Scientist: The target is a DUF4082 domain-containing protein from Cytophagales.

Target sequence: MKNLWACGLLLTSLMSCTKNEAVKPAENPITTLLSEQAPALTLVQFRSTGFREMGVVFSSAVAGKLTQVGSKLPDAGIYVVTIWDFDSGQVLQQKTVEQEVPDKLTIVDTDVIPLTISKKYVISINNKSGLRSQGSFTQAFKKSGGNILPDTKGSITLHGSRYGSGSKTAFPTTALSQFSLLEGVPEFTFIPD

Starting binder: MYKLTSITVAKNADEEDSVLRLVISNIENNPDEYVGEDEYTAFIEIDGKITEYDMTLDFEEEE

Colleague: All the structures and binding effects we discuss are computed, not measured.

Scientist: The first round is N29H. This asparagine in the binder's helix rests against target Q178 and hydrogen-bonds to it. What happens?

Colleague: Computed binding goes down sharply. The variant has no reliable placement on the target, so I can only infer that the bulkier ring cannot stand in for the amide.

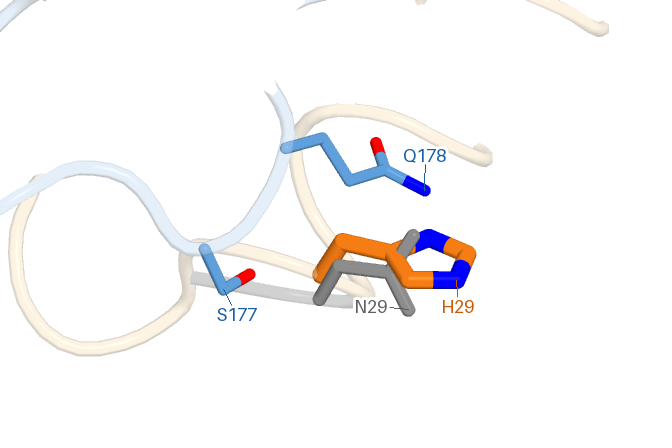
N29H laid onto the earlier pose near target S177 and Q178, with the old side chain gray, the new one orange and target residues blue. Here and below, any dashes link polar atoms that lie close in one sampled model; the text follows the consensus of the predictions, so the two can differ.

Scientist: What about E37M? That loop glutamate forms a salt bridge with target R52, hydrogen-bonds to S48 and touches G50.

Colleague: It scores below the starting design, which remains the incumbent. Methionine lies against S48 and R52, but this probably doesn't repay the lost polar bonds.

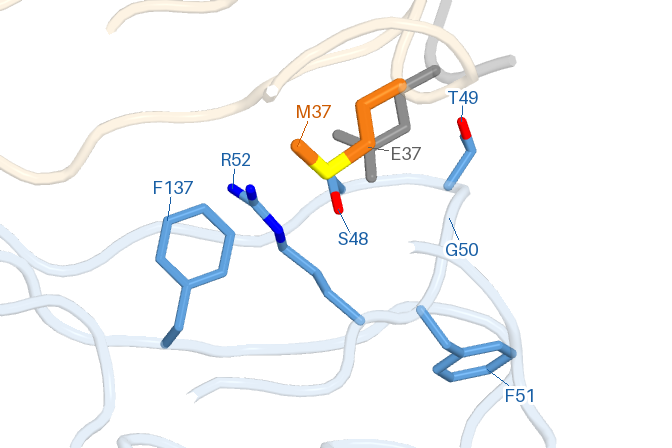
E37M beside target S48, G50 and R52.

Scientist: In the helix, binder N26 leans on target F141. How does N26F fare?

Colleague: It ranks far worse, and no dependable pose emerges. Pairing two aromatic rings sounds attractive, but there may be too little room here.

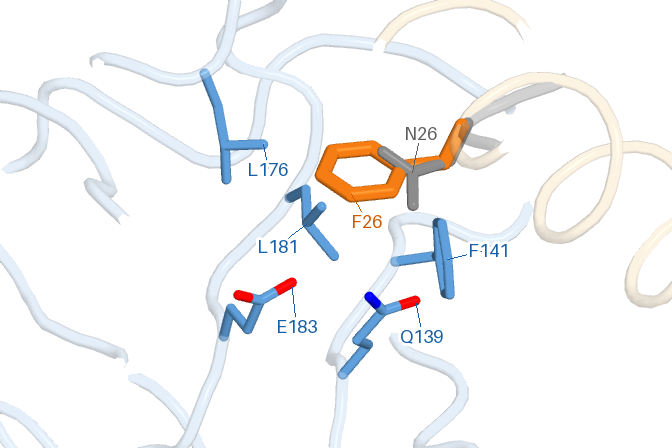
N26F laid onto the earlier pose near target Q139, F141 and L181.

Scientist: G36K replaces a loop glycine with no lasting target contact. Does it matter?

Colleague: It is predicted to be advantageous and becomes the incumbent. Lysine has no steady partner either, but binder N26 and N30 gain hydrogen bonds to target Q139 and S180, while binder V19 and V23 lose packing. Replacing a flexible glycine may reshape the loop, or the positive charge may help this acidic binder; the contacts don't settle it.

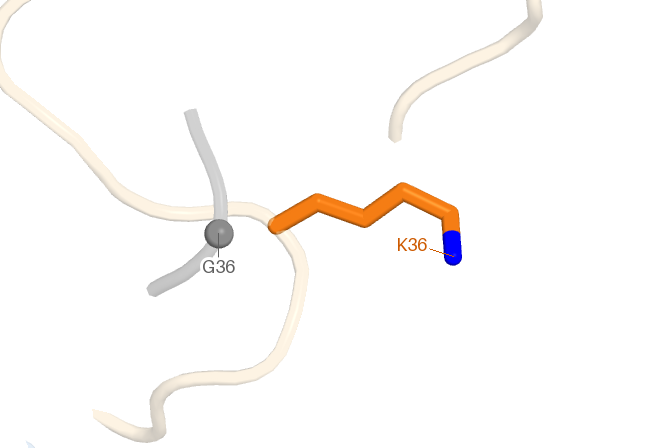
G36K, with the old binder laid onto the new pose and no target residue close enough to draw.

Scientist: With K36 in place, binder E37 only grazes target T49. What does E37S do?

Colleague: Computed binding goes down. Serine hydrogen-bonds to T49 and the helix regains some packing, but binder N30 and D32 lose contacts with the target's L176–S180 loop. Both replacements of E37 remove a negative charge, which may matter even without a steady salt bridge.

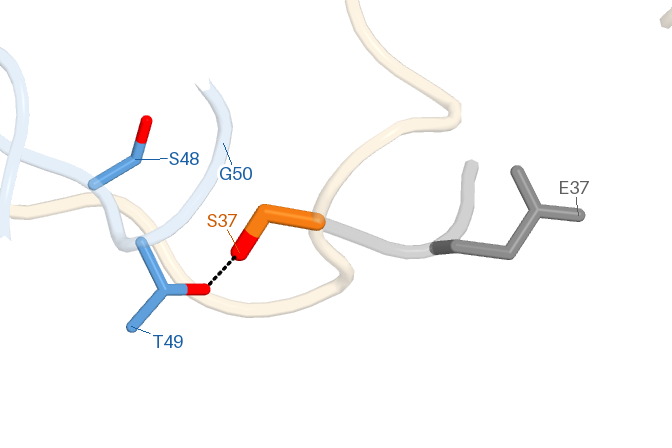
E37S beside target S48, T49 and G50.

Scientist: And Y34G/M55L? The binder's loop Y34 hydrogen-bonds to target Q139, while its M55, on the third strand, has no regular partner.

Colleague: The pair is predicted to be severely damaging, leaving no trustworthy pose. Trading tyrosine for glycine could loosen the loop, though neither substitution can be blamed alone.

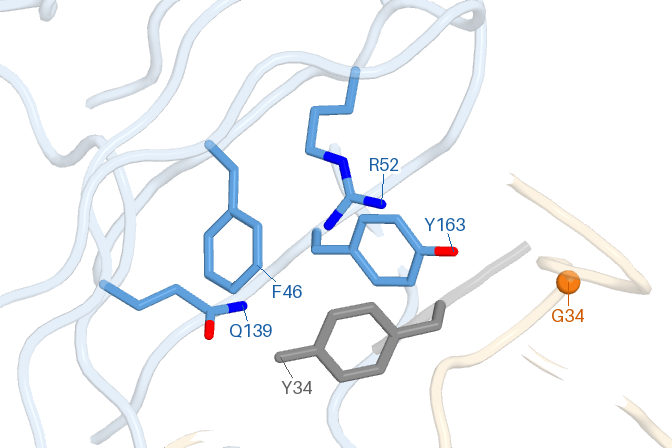
Y34G laid onto the earlier pose near target F46, R52, Q139 and Y163.

Scientist: Binder E33, in the same loop, touches target S177 and L181 and bonds through its backbone to R52, but sits near the like-charged E183. How about E33H?

Colleague: It scores far below the incumbent. Histidine hydrogen-bonds to E183 and rests against target R52 and Y163, yet the pose shifts and binder N30 and D32 lose contacts with the target loop. Relieving a local repulsion apparently doesn't make up for that rearrangement.

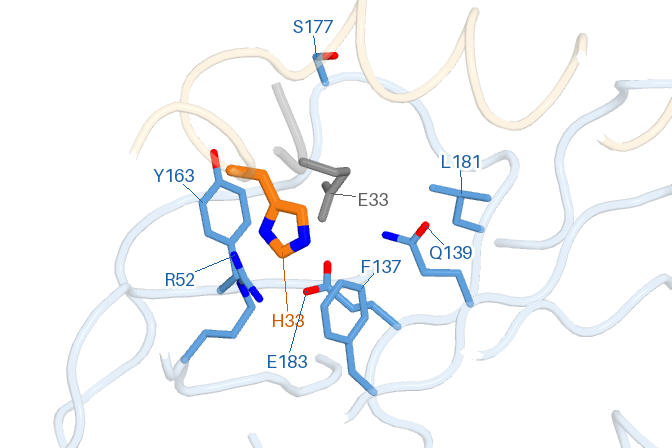
E33H among target R52, Y163 and E183.

Scientist: L22R changes a helix leucine lying against target K143. What is the result?

Colleague: This design is more likely to bind, by the model, so R22 is carried forward with K36. Arginine lies along target F141 and hydrogen-bonds to the backbone of K142 and K143. Its long stem probably supplies nonpolar contact while its tip reaches carbonyls that leucine cannot bond to.

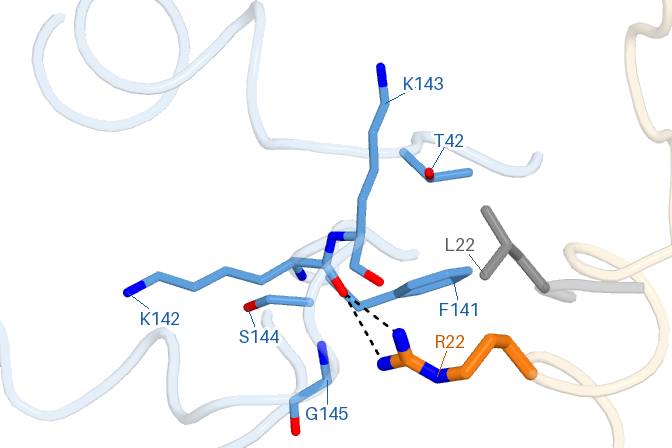
L22R beside target F141, K142 and K143.

Scientist: Now N30D/F43L. The binder's loop N30 touches target L176 and Q178, bonding to the latter's backbone. Its F43, on the second strand, pairs backbones with target Q45 and covers Q45, F46 and R47.

Colleague: Together they are predicted to be tolerated, ranking about level, and the incumbent stays. Aspartate hydrogen-bonds to target S177 and Q178, and leucine keeps phenylalanine's contacts. Both may be neutral, or their effects may cancel.

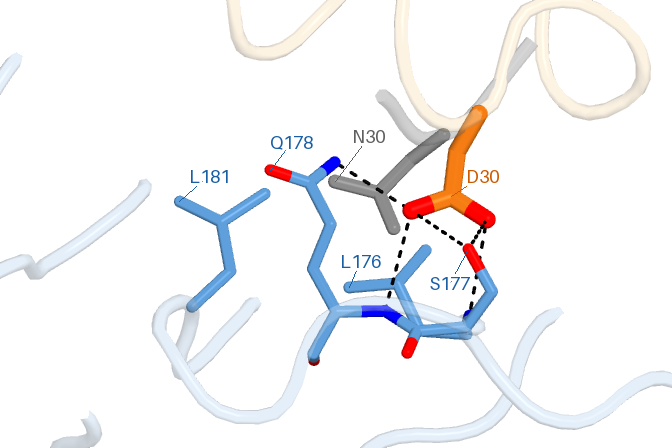
N30D beside target L176, S177 and Q178.

Scientist: What if that same F43, lying across target Q45 to R47, undergoes F43R?

Colleague: Computed binding falls steeply. The backbone bond to Q45 survives, but the packing disappears, and binder E39 loses its hold on target T49. Since leucine keeps that packing, the site seems to prefer a hydrophobic side chain, and R47 may also repel arginine.

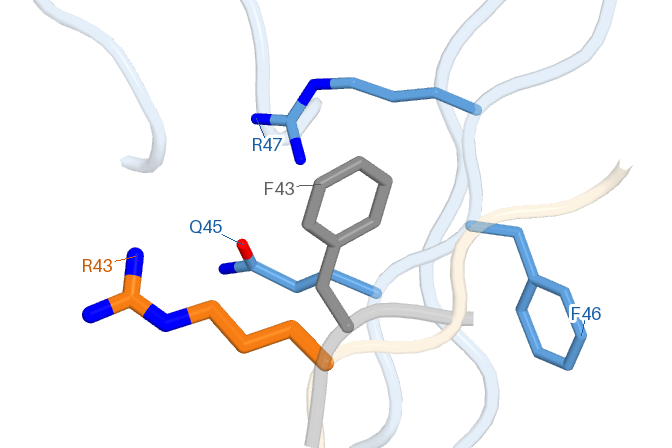
F43R opposite target Q45, F46 and R47.

Scientist: How does N30E/Y40V do? Binder N30 still meets target L176 and Q178, and binder Y40, on the second strand, rests on target S48.

Colleague: It ranks better, and both substitutions join the incumbent. Glutamate hydrogen-bonds to target Y163 and S177 and lies against L176, whereas valine only brushes F46 to S48. The longer acid may help by reaching Y163, which aspartate doesn't, but this round cannot separate that from removing the bulky tyrosine.

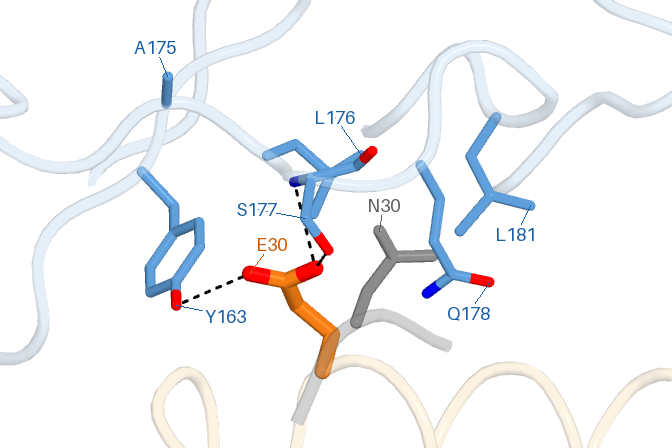
N30E among target Y163, L176, S177 and Q178.

Scientist: Consider N26V/Y34M. Binder N26 now touches target L181 and bonds through its backbone to Q178, while binder Y34 leans on target R52.

Colleague: That variant is much less likely to bind, by the model, and cannot be placed with confidence. Valine's branching suits helices poorly and methionine lacks tyrosine's ring, so either could be responsible.

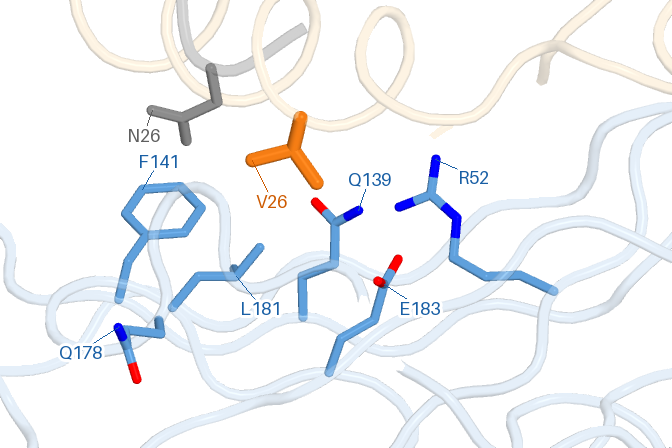
N26V laid onto the earlier pose near target F141, Q178 and L181.

Scientist: And Y34W alone, changing the ring that lies against target R52?

Colleague: It ranks far worse. Tryptophan touches target F46 and F137 as well as R52, but binder N26 and N29 let go of target Q178, and binder F43 leaves target R47. The larger ring may gain its contacts by displacing others.

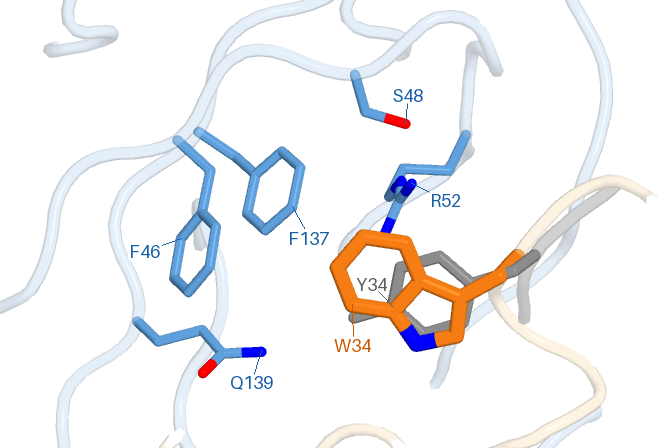
Y34W among target F46, R52 and F137.

Scientist: T5I is on the binder's first strand, where threonine has no persistent target contact. Any effect?

Colleague: Computed binding is essentially unchanged, so T5 stays. Isoleucine finds no steady partner either. Some loop contacts rearrange, but the position is probably too remote to matter much.

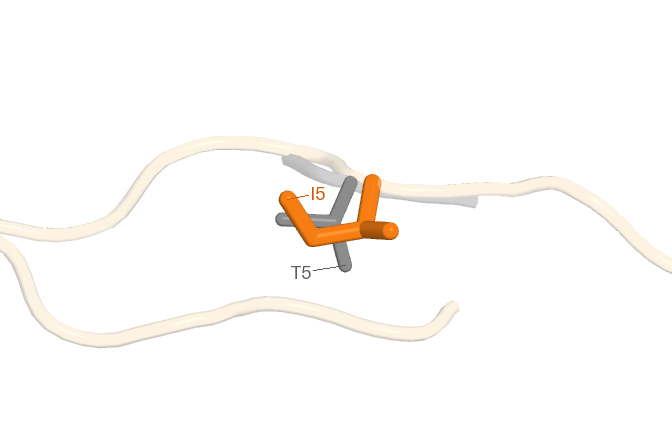
T5I, with no target residue close enough to draw.

Scientist: What about N29K/T41S? Binder N29 rests on target Q178, and binder T41, on the second strand, pairs backbones with target R47.

Colleague: It scores far below the incumbent. Serine keeps the pairing, but lysine merely skims target L176 and S177, and binder N26 and E30 lose their bonds to target Q178 and Y163. Given N29H, I suspect position 29, although serine may also weaken the strand.

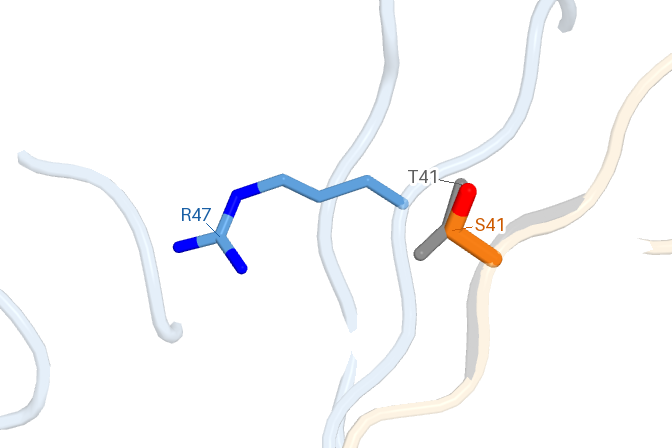
T41S opposite target R47.

Scientist: Which design comes out best overall?

Colleague: The one carrying L22R/N30E/G36K/Y40V. It ranks far better than the start, and its interface is predicted with confidence.

Final binder: MYKLTSITVAKNADEEDSVLRRVISNIENEPDEYVKEDEVTAFIEIDGKITEYDMTLDFEEEE

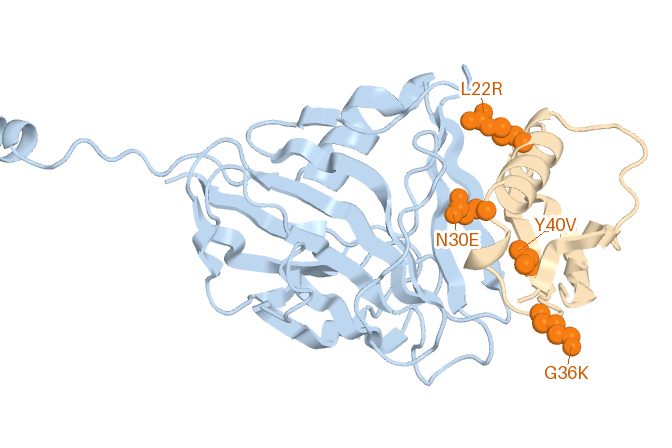
The final complex, with the target pale blue, the binder pale orange and side chains that differ from the start as orange spheres.

Scientist: So what does this target want from a binder?

Colleague: The predictions favor a strand whose backbone, at binder positions 39, 41 and 43, pairs with target T49, R47 and Q45, with a hydrophobic side chain at 43. On the helix, binder V19 and V23 cover target T42, V44 and F46, and arginine at 22 reaches target F141 and the K142 backbone. Asparagine remains the preferred choice at binder 26 and 29, beside target L181 and Q178.

In the binder's loop, they favor lysine over glycine at 36, and glutamate at 30 to reach target Y163 and S177, though that is tested only alongside V40. Binder E33 and D38 form salt bridges with target R52, and binder Y34 rests against it.

They argue against rings at binder 26 or 29, histidine at 33, tryptophan at 34, arginine at 43 and removing the acid at 37. Extra contacts at one position often come with losses elsewhere, so judge each substitution across the whole interface.